# A nanobody on the helices and loops of an MBL fold metallo-hydrolase

The starting design is a 120-residue nanobody (VHH) that lies across helices and loops of an MBL fold metallo-hydrolase from Thermoproteota. Both the structures and the effects on binding are computed, not measured, and may be mistaken.

Target sequence: MPKYFLRFVLGVLDTNTYLVYDSDSLDAVVIDVGGDPSEVLDWVRRLDLRVHAVLATHGHFDHVLGAGAVRRALGVPLYMHRDDVQVAEETLSWYSRAFGGDVGKLEVDYALAGDCTLRFGSLELHVIHTTGHTPGSVSIYVPDLQALFSGDTLFAGTVGRTDLPGGSERALAESIRKIFRTLPLDTYVHPGHGPSTTLRRELRANPFVEDALAEGAGAQDLEKP

Starting nanobody: EVQLVESGGGLVQAGGSLRLSCAASGFTISNSRAYWYRQAPGKEREWVAAIFSDGSKLYADSVKGRFTISRDNSKNTVYLQMNSLKPEDTAVYYCNVHVNVLFYGKKAYWGQGTQVTVSS

Predicted complex (target, then binder):
Amino acid sequence: MPKYFLRFVLGVLDTNTYLVYDSDSLDAVVIDVGGDPSEVLDWVRRLDLRVHAVLATHGHFDHVLGAGAVRRALGVPLYMHRDDVQVAEETLSWYSRAFGGDVGKLEVDYALAGDCTLRFGSLELHVIHTTGHTPGSVSIYVPDLQALFSGDTLFAGTVGRTDLPGGSERALAESIRKIFRTLPLDTYVHPGHGPSTTLRRELRANPFVEDALAEGAGAQDLEKP
Amino acid sequence: EVQLVESGGGLVQAGGSLRLSCAASGFTISNSRAYWYRQAPGKEREWVAAIFSDGSKLYADSVKGRFTISRDNSKNTVYLQMNSLKPEDTAVYYCNVHVNVLFYGKKAYWGQGTQVTVSS
């Protein structure tokens, strides 16, 4: 059964928003609504999609700015890892002050606790807790697409920054190792920003992946300062 | 302009010591993650040591107890102290530093490398 996605570049930081759907059953989800969702909602109507959920890979404002609007317009629940609910509150507040205006409260209907499988009709989503960029960062694997929606954990040629509140370099490196340990190398990677890639390409050419994998062999021999 | 410049390589007898330096310009290495790698002729590049943003350190098994990585923020420099050198330590040594950039990502900077030759 064919599964597809559409990518929309939305918001002030050019966030990749994904509409993932089954063309036969019309089941769909929306991942990381980075701004005004008007075009996403137009495609939902044009394709007659049955959207089950909005998911955020993490709580930074640029991945949730339009999540509330989609939630209200379609009457669907919002999913986010519980450790990022406060991140969403804090960064949305920062966005409101910085750009002037009130983006409203973000209501999270399901606060995820860890690795899990979510089923939305014909869509099967494997949620992987990939902390490091934020405490509640997740990457969403869709087996039928052989695709990882990595948020801001893994990008083409780089990885998420770890110096913002709640970030952790060690956790990010372990999350990179977790991704490569558990998923096939021919997995497509659709990140929160920038172009798509594969795990095989990133293994070969991403210096941050190289570093994370190399240091994993000796991680238990860590010398404290 | 961002640069990393390695120095301190050279020819040394087995059992000797060298100290490699990696001086950064165009950015601040304080709280940066940094690495030393090496590449011997005809071999793949291998990781040697890492120093994390919190100052903790990690070493490859082949160099544990002999090599020490450190960072001096006042000199914007990363070091590799190499003691009890062996002929198999002969390689070009490279410094690598990770810098947070943009709102979401990182960039890696590499030096040009410095040759270490350990004679038996």
């Amino acid at each position: 059964m064919p599964k597809y996605f559409l990518r929309f570049v939305l918001g002030v930081l050019d966030t990749n928003t994904y509409l993932v759907y089954d063309s036969d059953s019309l089941d769909a989800v929306v991942i990381d609504v980075g701004g005004d969702p008007s075009e996403v909602l137009d495609w939902v109507r044009r394709l007659d999609l049955r959207v089950h959920a909005v998911l955020a890979t993490h709580g930074h404002f640029d991945h949730v700015l339009g999540a509330g609007a989609v939630r209200r317009a379609l009457g669907v629940p919002l999913y986010m890892h519980r450790d990022d609910v406060q991140v969403a509150e804090e960064t949305l507040s920062w966005y409101s002050r910085a750009f002037g205006g009130d983006v409203g409260k973000l209501e999270v209907d399901y606060a995820l606790a860890g690795d899990c499988t979510l089923r939305f009709g014909s869509l099967e989503l494997h949620v992987i807790h990939t902390t490091g960029h934020t405490p509640g960062s997740v990457s969403i694997y869709v087996p039928d697409l052989q695709a990882l929606f990595s948020g801001d954990t893994l990008f083409a040629g780089t990885v998420g920054r770890t110096d913002l509140p709640g970030g952790s370099e060690r956790a990010l490196a372990e999350s990179i190792r977790k991704i490569f340990r558990t998923l096939p190398l021919d997995t497509y990677v659709h990140p929160g920003h920038g172009p798509s890639t594969t795990l095989r390409r990133e293994l070969r050419a991403n210096p941050f992946v190289e570093d994370a994998l190399a240091e994993g062999a000796g991680a238990q021999d860590l010398e404290k300062p | 302009e961002v640069q990393l410049v390695e120095s301190g390589g050279g020819l040394v007898q087995a059992g000797g010591s060298l100290r490699l330096s990696c001086a950064a310009s165009g950015f601040t290495i304080s709280n940066s993650r940094a690495y030393w790698y090496r590449q011997a002729p005809g071999k793949e590049r291998e990781w040697v040591a890492a120093i994390f943003s919190d100052g903790s350190k990690l070493y490859a098994d082949s160099v544990k107890g002999r090599f020490t990585i450190s960072r001096d923020n006042s000199k914007n420099t990363v070091y590799l102290q190499m003691n009890s050198l062996k002929p198999e330590d002969t390689a070009v040594y490279y410094c690598n530093v990770h810098v947070n950039v943009l709102f979401y990502g990182k960039k890696a900077y590499w030096g040009q490398g410095t040759q270490v030759t350990v004679s038996s």

Numbering runs sequentially along each chain and follows no antibody scheme. The nanobody's CDR1, the start of CDR2 and framework residues Y37 and W47 face a largely acidic helical surface that includes target E169, D211 and E215. The rest of CDR2 and the adjoining framework follow the target's tail from D221 to E223. CDR3 runs along the target loop from T158 to D163 and also reaches target F155, H193 and F208.

## CDR3 beside target R161

The first variant, N100W in CDR3, is expected to be a weaker binder than the starting design. The asparagine rests against target R161 and D163 and hydrogen-bonds to the backbone of T162. The tryptophan variant cannot be placed reliably, so its contacts are unknown, but a large ring probably fits poorly in this polar site. N100 stays.

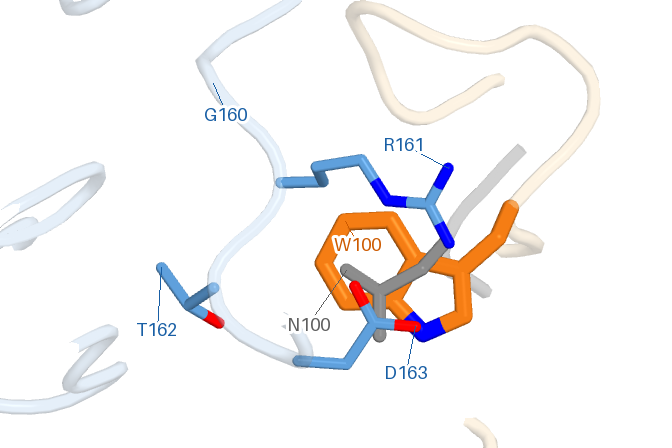
N100W is shown beside target G160, R161, T162 and D163, with the old side chain gray, the new one orange and the target's residues blue. These views use one predicted model apiece and draw its polar contacts as dashes; the text follows the consensus of the predictions, so the two can differ.

L102P, two residues along, is superior by the score and becomes the best design so far. Leucine and proline both make a backbone hydrogen bond to target R161. Nearby, binder V101 gains a backbone bond to that arginine while Y104 loses one. Proline restricts backbone rotation, so it may help by steadying the shape of CDR3.

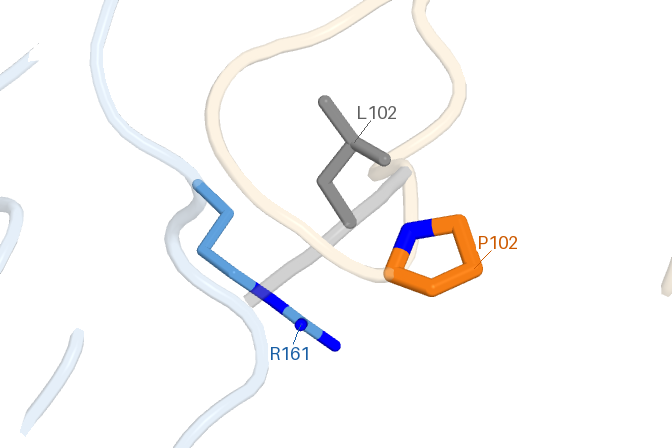
L102P is shown with target R161.

## The helical face at target D211 and E215

Pairing F52Y in CDR2 with H98Q in CDR3 gives what is expected to be a stronger binder, and both replacements are carried forward. The ring at 52 still lies against target R170 and E215, leaves L222 and adds a hydrogen bond to E215, as a hydroxyl beside a carboxylate readily can. Glutamine at 98 keeps histidine's contact with target F208 and its hydrogen bond to D211, though it no longer packs against that aspartate. The added bond is a plausible benefit, but neither replacement is tested alone.

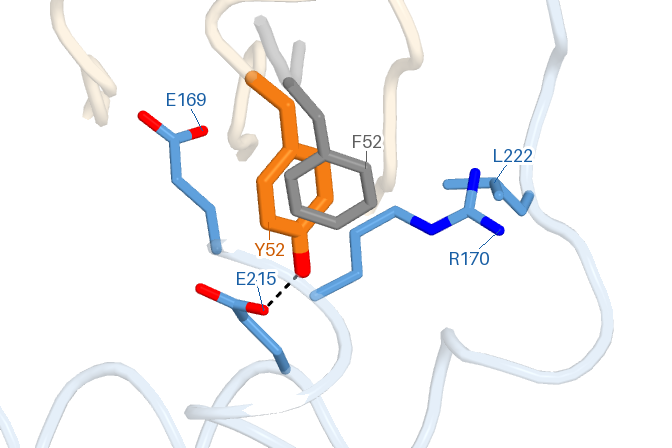
F52Y is shown among target E169, R170, E215 and L222.

## The target's aromatic patch and tail

A variant with three consecutive CDR3 replacements, F103W, Y104M and G105D, is far inferior by the score and is dropped. In the best design so far, F103 meets target L13, Y104 lies against target F155 and H193, and G105 skims the neighboring surface. The variant has no dependable modelled position. Losing the tyrosine ring, adding bulk or putting a charge in glycine's place could each contribute.

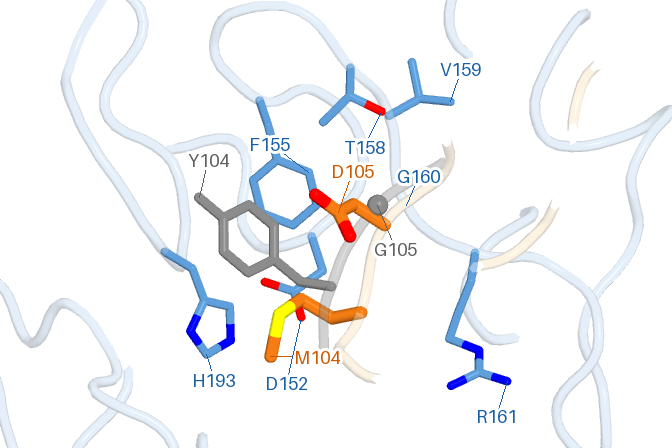
Y104M and G105D are shown near target F155, H193 and the loop from T158 to R161.

The combination of N31S in CDR1 with D54F and K57Y in CDR2 is expected to be a much weaker binder and is set aside. Beforehand, N31 only grazes target E169, D54 forms a salt bridge with target R170, and K57 pairs its backbone with that of target E223. Phenylalanine cannot make the salt bridge, but with several changes and no trustworthy placement, the cause remains open.

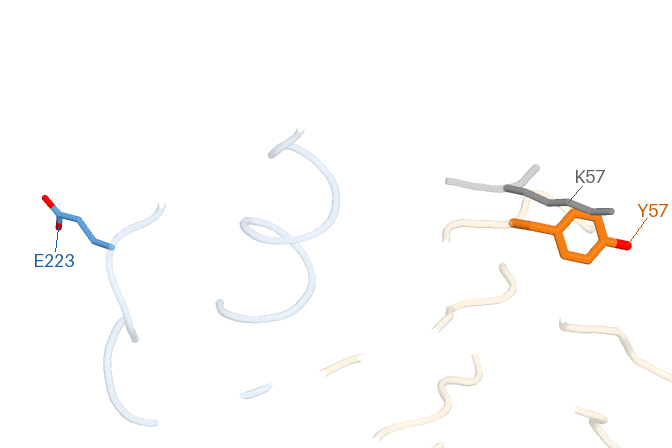
K57Y is shown next to target E223.

Y104I on its own is inferior by the score, so tyrosine remains. Where the ring lies against target F155 and H193, isoleucine only brushes F155 and T158, and binder V101 loses its backbone bond to target R161. A short, branched side chain apparently cannot cover this aromatic patch as a flat ring does.

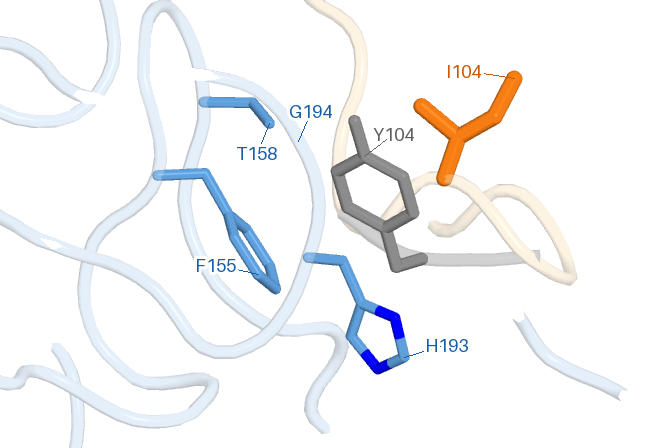
Y104I is shown with target F155, T158, H193 and G194.

## CDR1 and CDR2 from target E169 to E223

With R33A in CDR1, the nanobody is expected to be a much stronger binder, and this becomes the best design so far. Arginine lies against target E169, hydrogen-bonds to its backbone and forms a salt bridge with E215. Alanine makes just a hydrogen bond from its own backbone to E169. Giving up attractive contacts does not explain the gain; perhaps the long side chain crowds the site or is costly to hold in place.

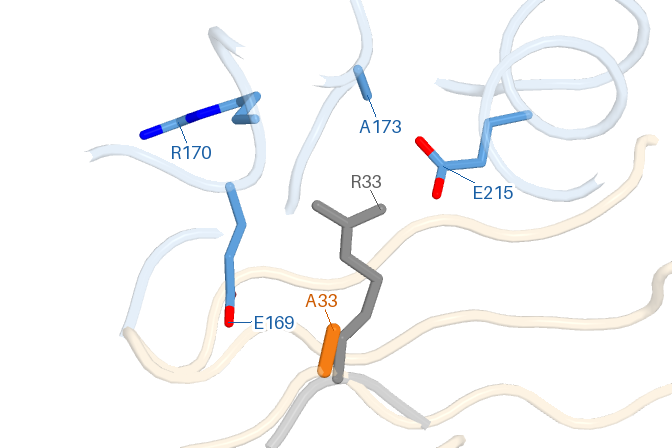
R33A is shown facing target E169, R170, A173 and E215.

By the score, Y52Q is far inferior, and it is not kept. Glutamine preserves the hydrogen bond to target E215 but loses the ring's packing against E169, R170 and E215. A new contact between binder Y37 and target E210 does not make up the difference. This suggests that position 52 needs a broad ring against the carbon portions of those charged side chains, and that the hydrogen bond alone is insufficient.

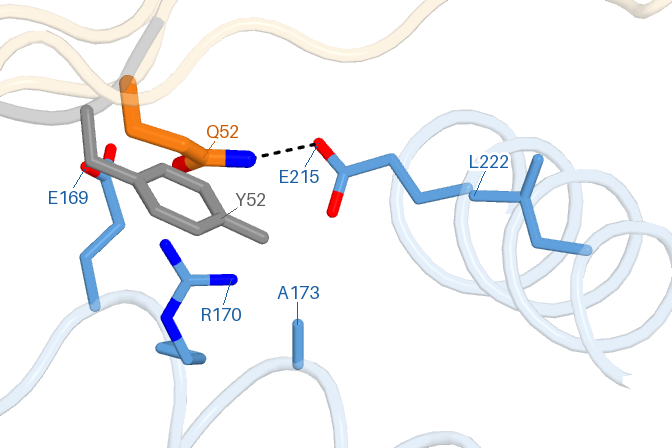
Y52Q is shown among target E169, R170, A173, E215 and L222.

K57R leaves the design about level by the score, and lysine is retained. Both residues bond to target E223 from backbone to backbone, an interaction that should depend little on which long, basic side chain is attached.

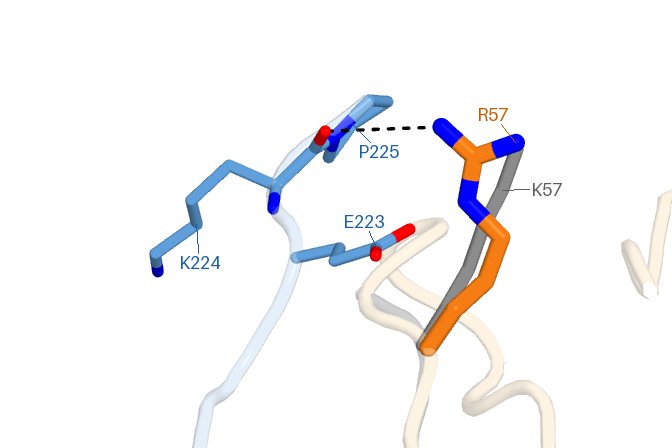
K57R is shown alongside target E223, K224 and P225.

## Around target F208 and F155

Together, Q98D and V101Y in CDR3 are expected to make a much weaker binder, and neither is adopted. Aspartate still touches target F208, but it puts a negative charge near target D211, where glutamine offers a hydrogen bond. At 101, a backbone bond to target R161 gives way to a glancing contact. Repulsion between the carboxylates is a likely cost, although its share cannot be separated from the tyrosine's.

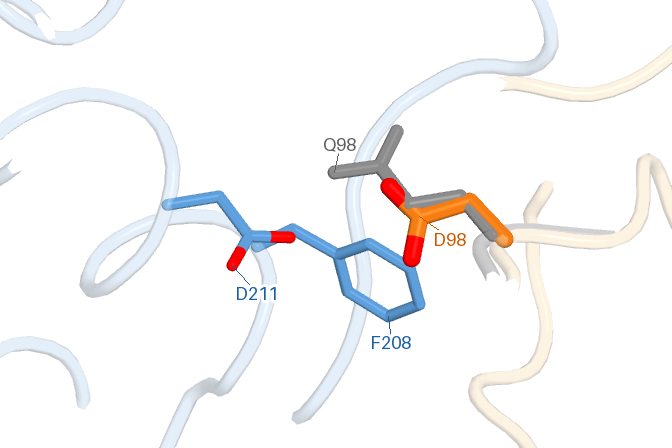
Q98D is shown with target F208 and D211.

The variant carrying D54G and Y104R is far inferior by the score and is discarded. By this stage D54 only grazes target P225, and glycine there has no lasting contact. Arginine at 104 makes a backbone hydrogen bond to target T158 but gives up the packing against F155 and H193. Binder W47 also loses contact with target G218, and V101 its bond to target R161. The result fits a preference for a ring at 104, though glycine may also loosen CDR2.

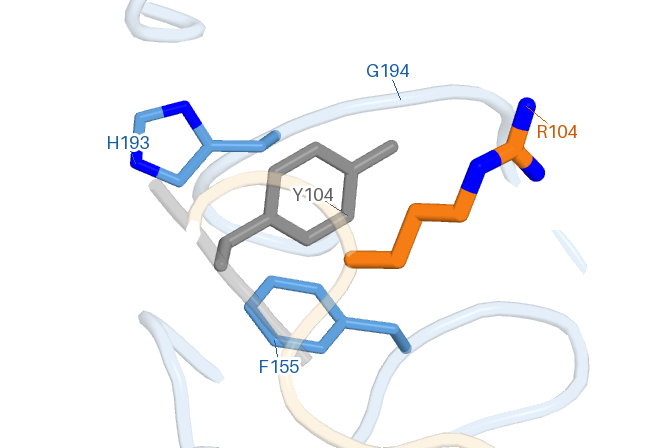
Y104R is shown near target F155, H193 and G194.

K57R, now joined by G105F and K107E in CDR3, yields what is expected to be a stronger binder, and all three enter the best design so far. Phenylalanine settles against target F155 and T158, which glycine scarcely reaches. R57 keeps the backbone bond to target E223 and adds a salt bridge to it, while position 107 remains at the margin of target F208.

Elsewhere, binder Y37 gains contact with target E210, and Y52 and S56 with target L222, while W47 parts from target G218 and V101 loses its bond to target R161. Since K57R alone makes little difference, the nonpolar surface covered by F105 is an appealing explanation, but no variant isolates it.

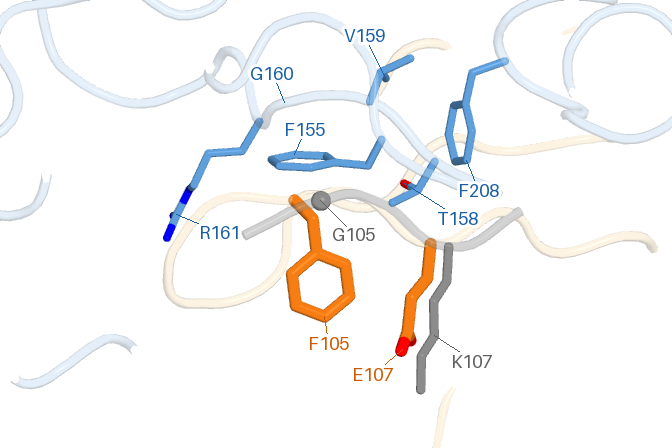
G105F and K107E are shown with target F155, F208 and the loop from T158 to R161.

## CDR1 and the base of CDR2

A33N is far inferior by the score, so alanine stays. Asparagine hydrogen-bonds to target E169 in place of alanine's backbone bond, and the surrounding contacts shift. Binder L58 reaches target G218 and K106 forms a salt bridge with target E169, but Y35 and W47 lose, respectively, a hydrogen bond and packing with target E215, and R45 loses its salt bridge to target E210. With both arginine and asparagine trailing alanine, a small residue at 33 seems to let the helical face seat better.

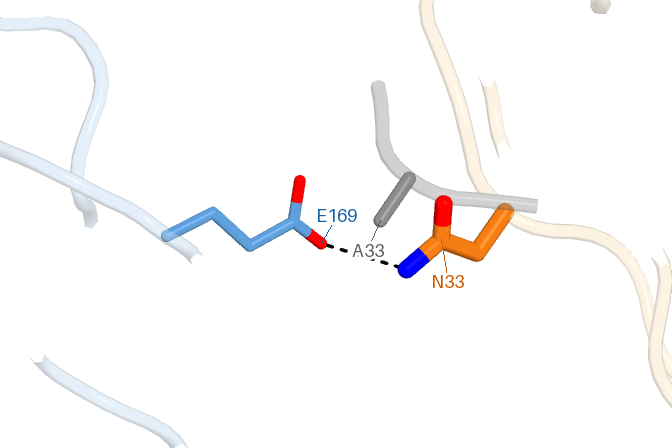
A33N is shown beside target E169.

The CDR1 replacement T28S is superior by the score and is carried forward. It removes a methyl group, but neither threonine nor serine stays in touch with the target, so the contacts do not explain the gain.

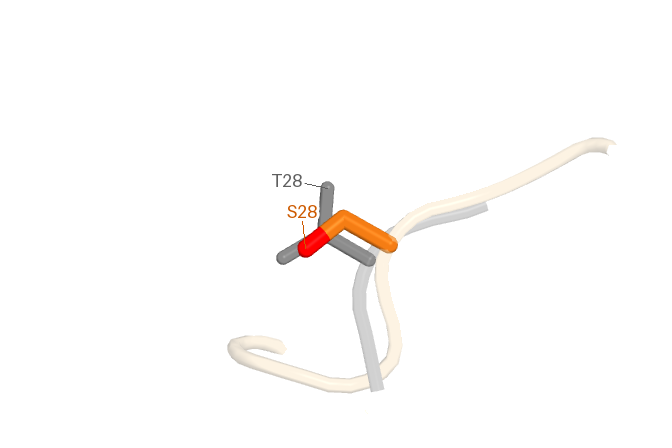
T28S is shown with no target residue near enough to be drawn.

A50P, at the base of CDR2, is expected to give a much weaker binder and is rejected. Alanine only just reaches target E215, and proline makes no persistent contact. The larger losses fall on binder neighbors: Y35 loses its hydrogen bond to target E215, W47 its packing against the same residue, and Y52 its packing against target E169. Proline lacks a backbone NH and may distort the strand that helps position these aromatic side chains.

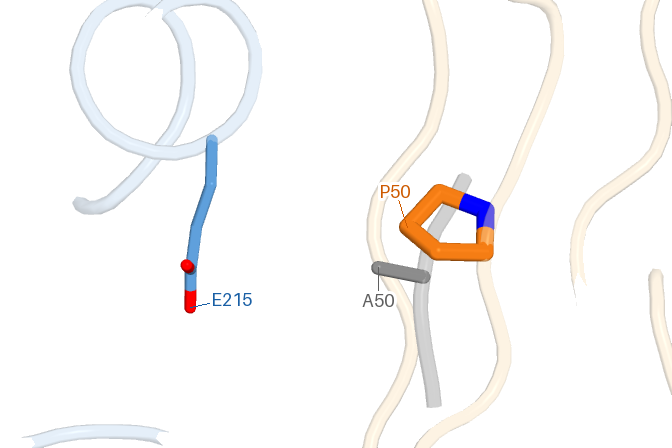
A50P is shown with target E215.

## The ends of CDR3 at target F208

Q98K is inferior by the score, and glutamine is kept. Lysine trades the hydrogen bond to target D211 for a salt bridge and touches P207 as well as F208. Binder Y52 loses contact with target R170, while D61 is no longer close to the like charge of target D221. These mostly attractive changes do not account for the outcome, though stripping water from lysine's charge may cost more than the salt bridge returns.

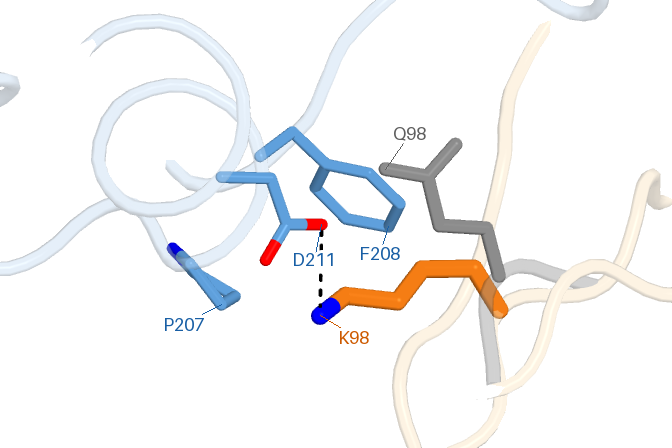
Q98K is shown beside target P207, F208 and D211.

The E107D variant is expected to be a weaker binder, so glutamate remains. The side chain shortens while keeping its charge, and both versions merely brush target F208. The contacts offer no clear reason for the difference.

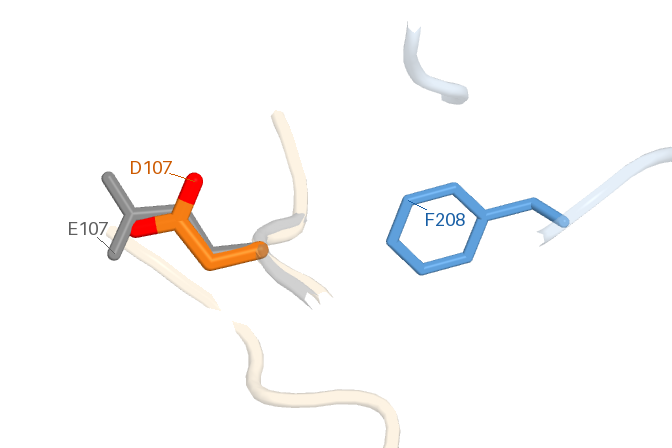
E107D is shown near target F208.

## The interface as a whole

The best design overall carries T28S, R33A, F52Y, K57R, H98Q, L102P, G105F and K107E. It is expected to be a much stronger binder than the starting nanobody, and its interface is predicted with confidence.

Final nanobody: EVQLVESGGGLVQAGGSLRLSCAASGFSISNSAAYWYRQAPGKEREWVAAIYSDGSRLYADSVKGRFTISRDNSKNTVYLQMNSLKPEDTAVYYCNVQVNVPFYFKEAYWGQGTQVTVSS

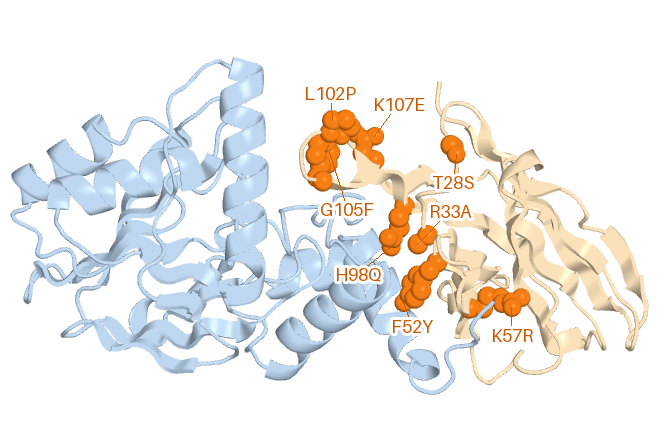
The whole final complex is shown with the target pale blue, the binder pale orange and the side chains that differ from the start as orange spheres.

On the target's helical face, the predictions favor a small residue at binder position 33 and aromatic side chains at 35, 37, 47 and 52, with the tyrosines hydrogen-bonding to target D211 and E215. Neutral glutamine suits position 98, between target F208 and D211. The target's tail is held by backbone pairing at binder 57, where lysine or arginine serves, by packing from L58 and Y59, and by a salt bridge from K64.

Along the target's loops, the favored CDR3 has a compact, polar N100, proline at 102 and aromatic rings at 103 to 105, which meet target L13, F155, T158 and H193. Binder K106, never varied, lies along target T158 to T162. S28 and E107 are also preferred, for reasons the contacts leave unclear.

The predictions argue against larger side chains at 33, tryptophan at 100, proline at 50, loss of the ring at 52 or 104, and lysine or probably aspartate at 98. Acidic as this surface is, it appears to reward close fit, aromatic packing and neutral hydrogen bonds more reliably than positive charge.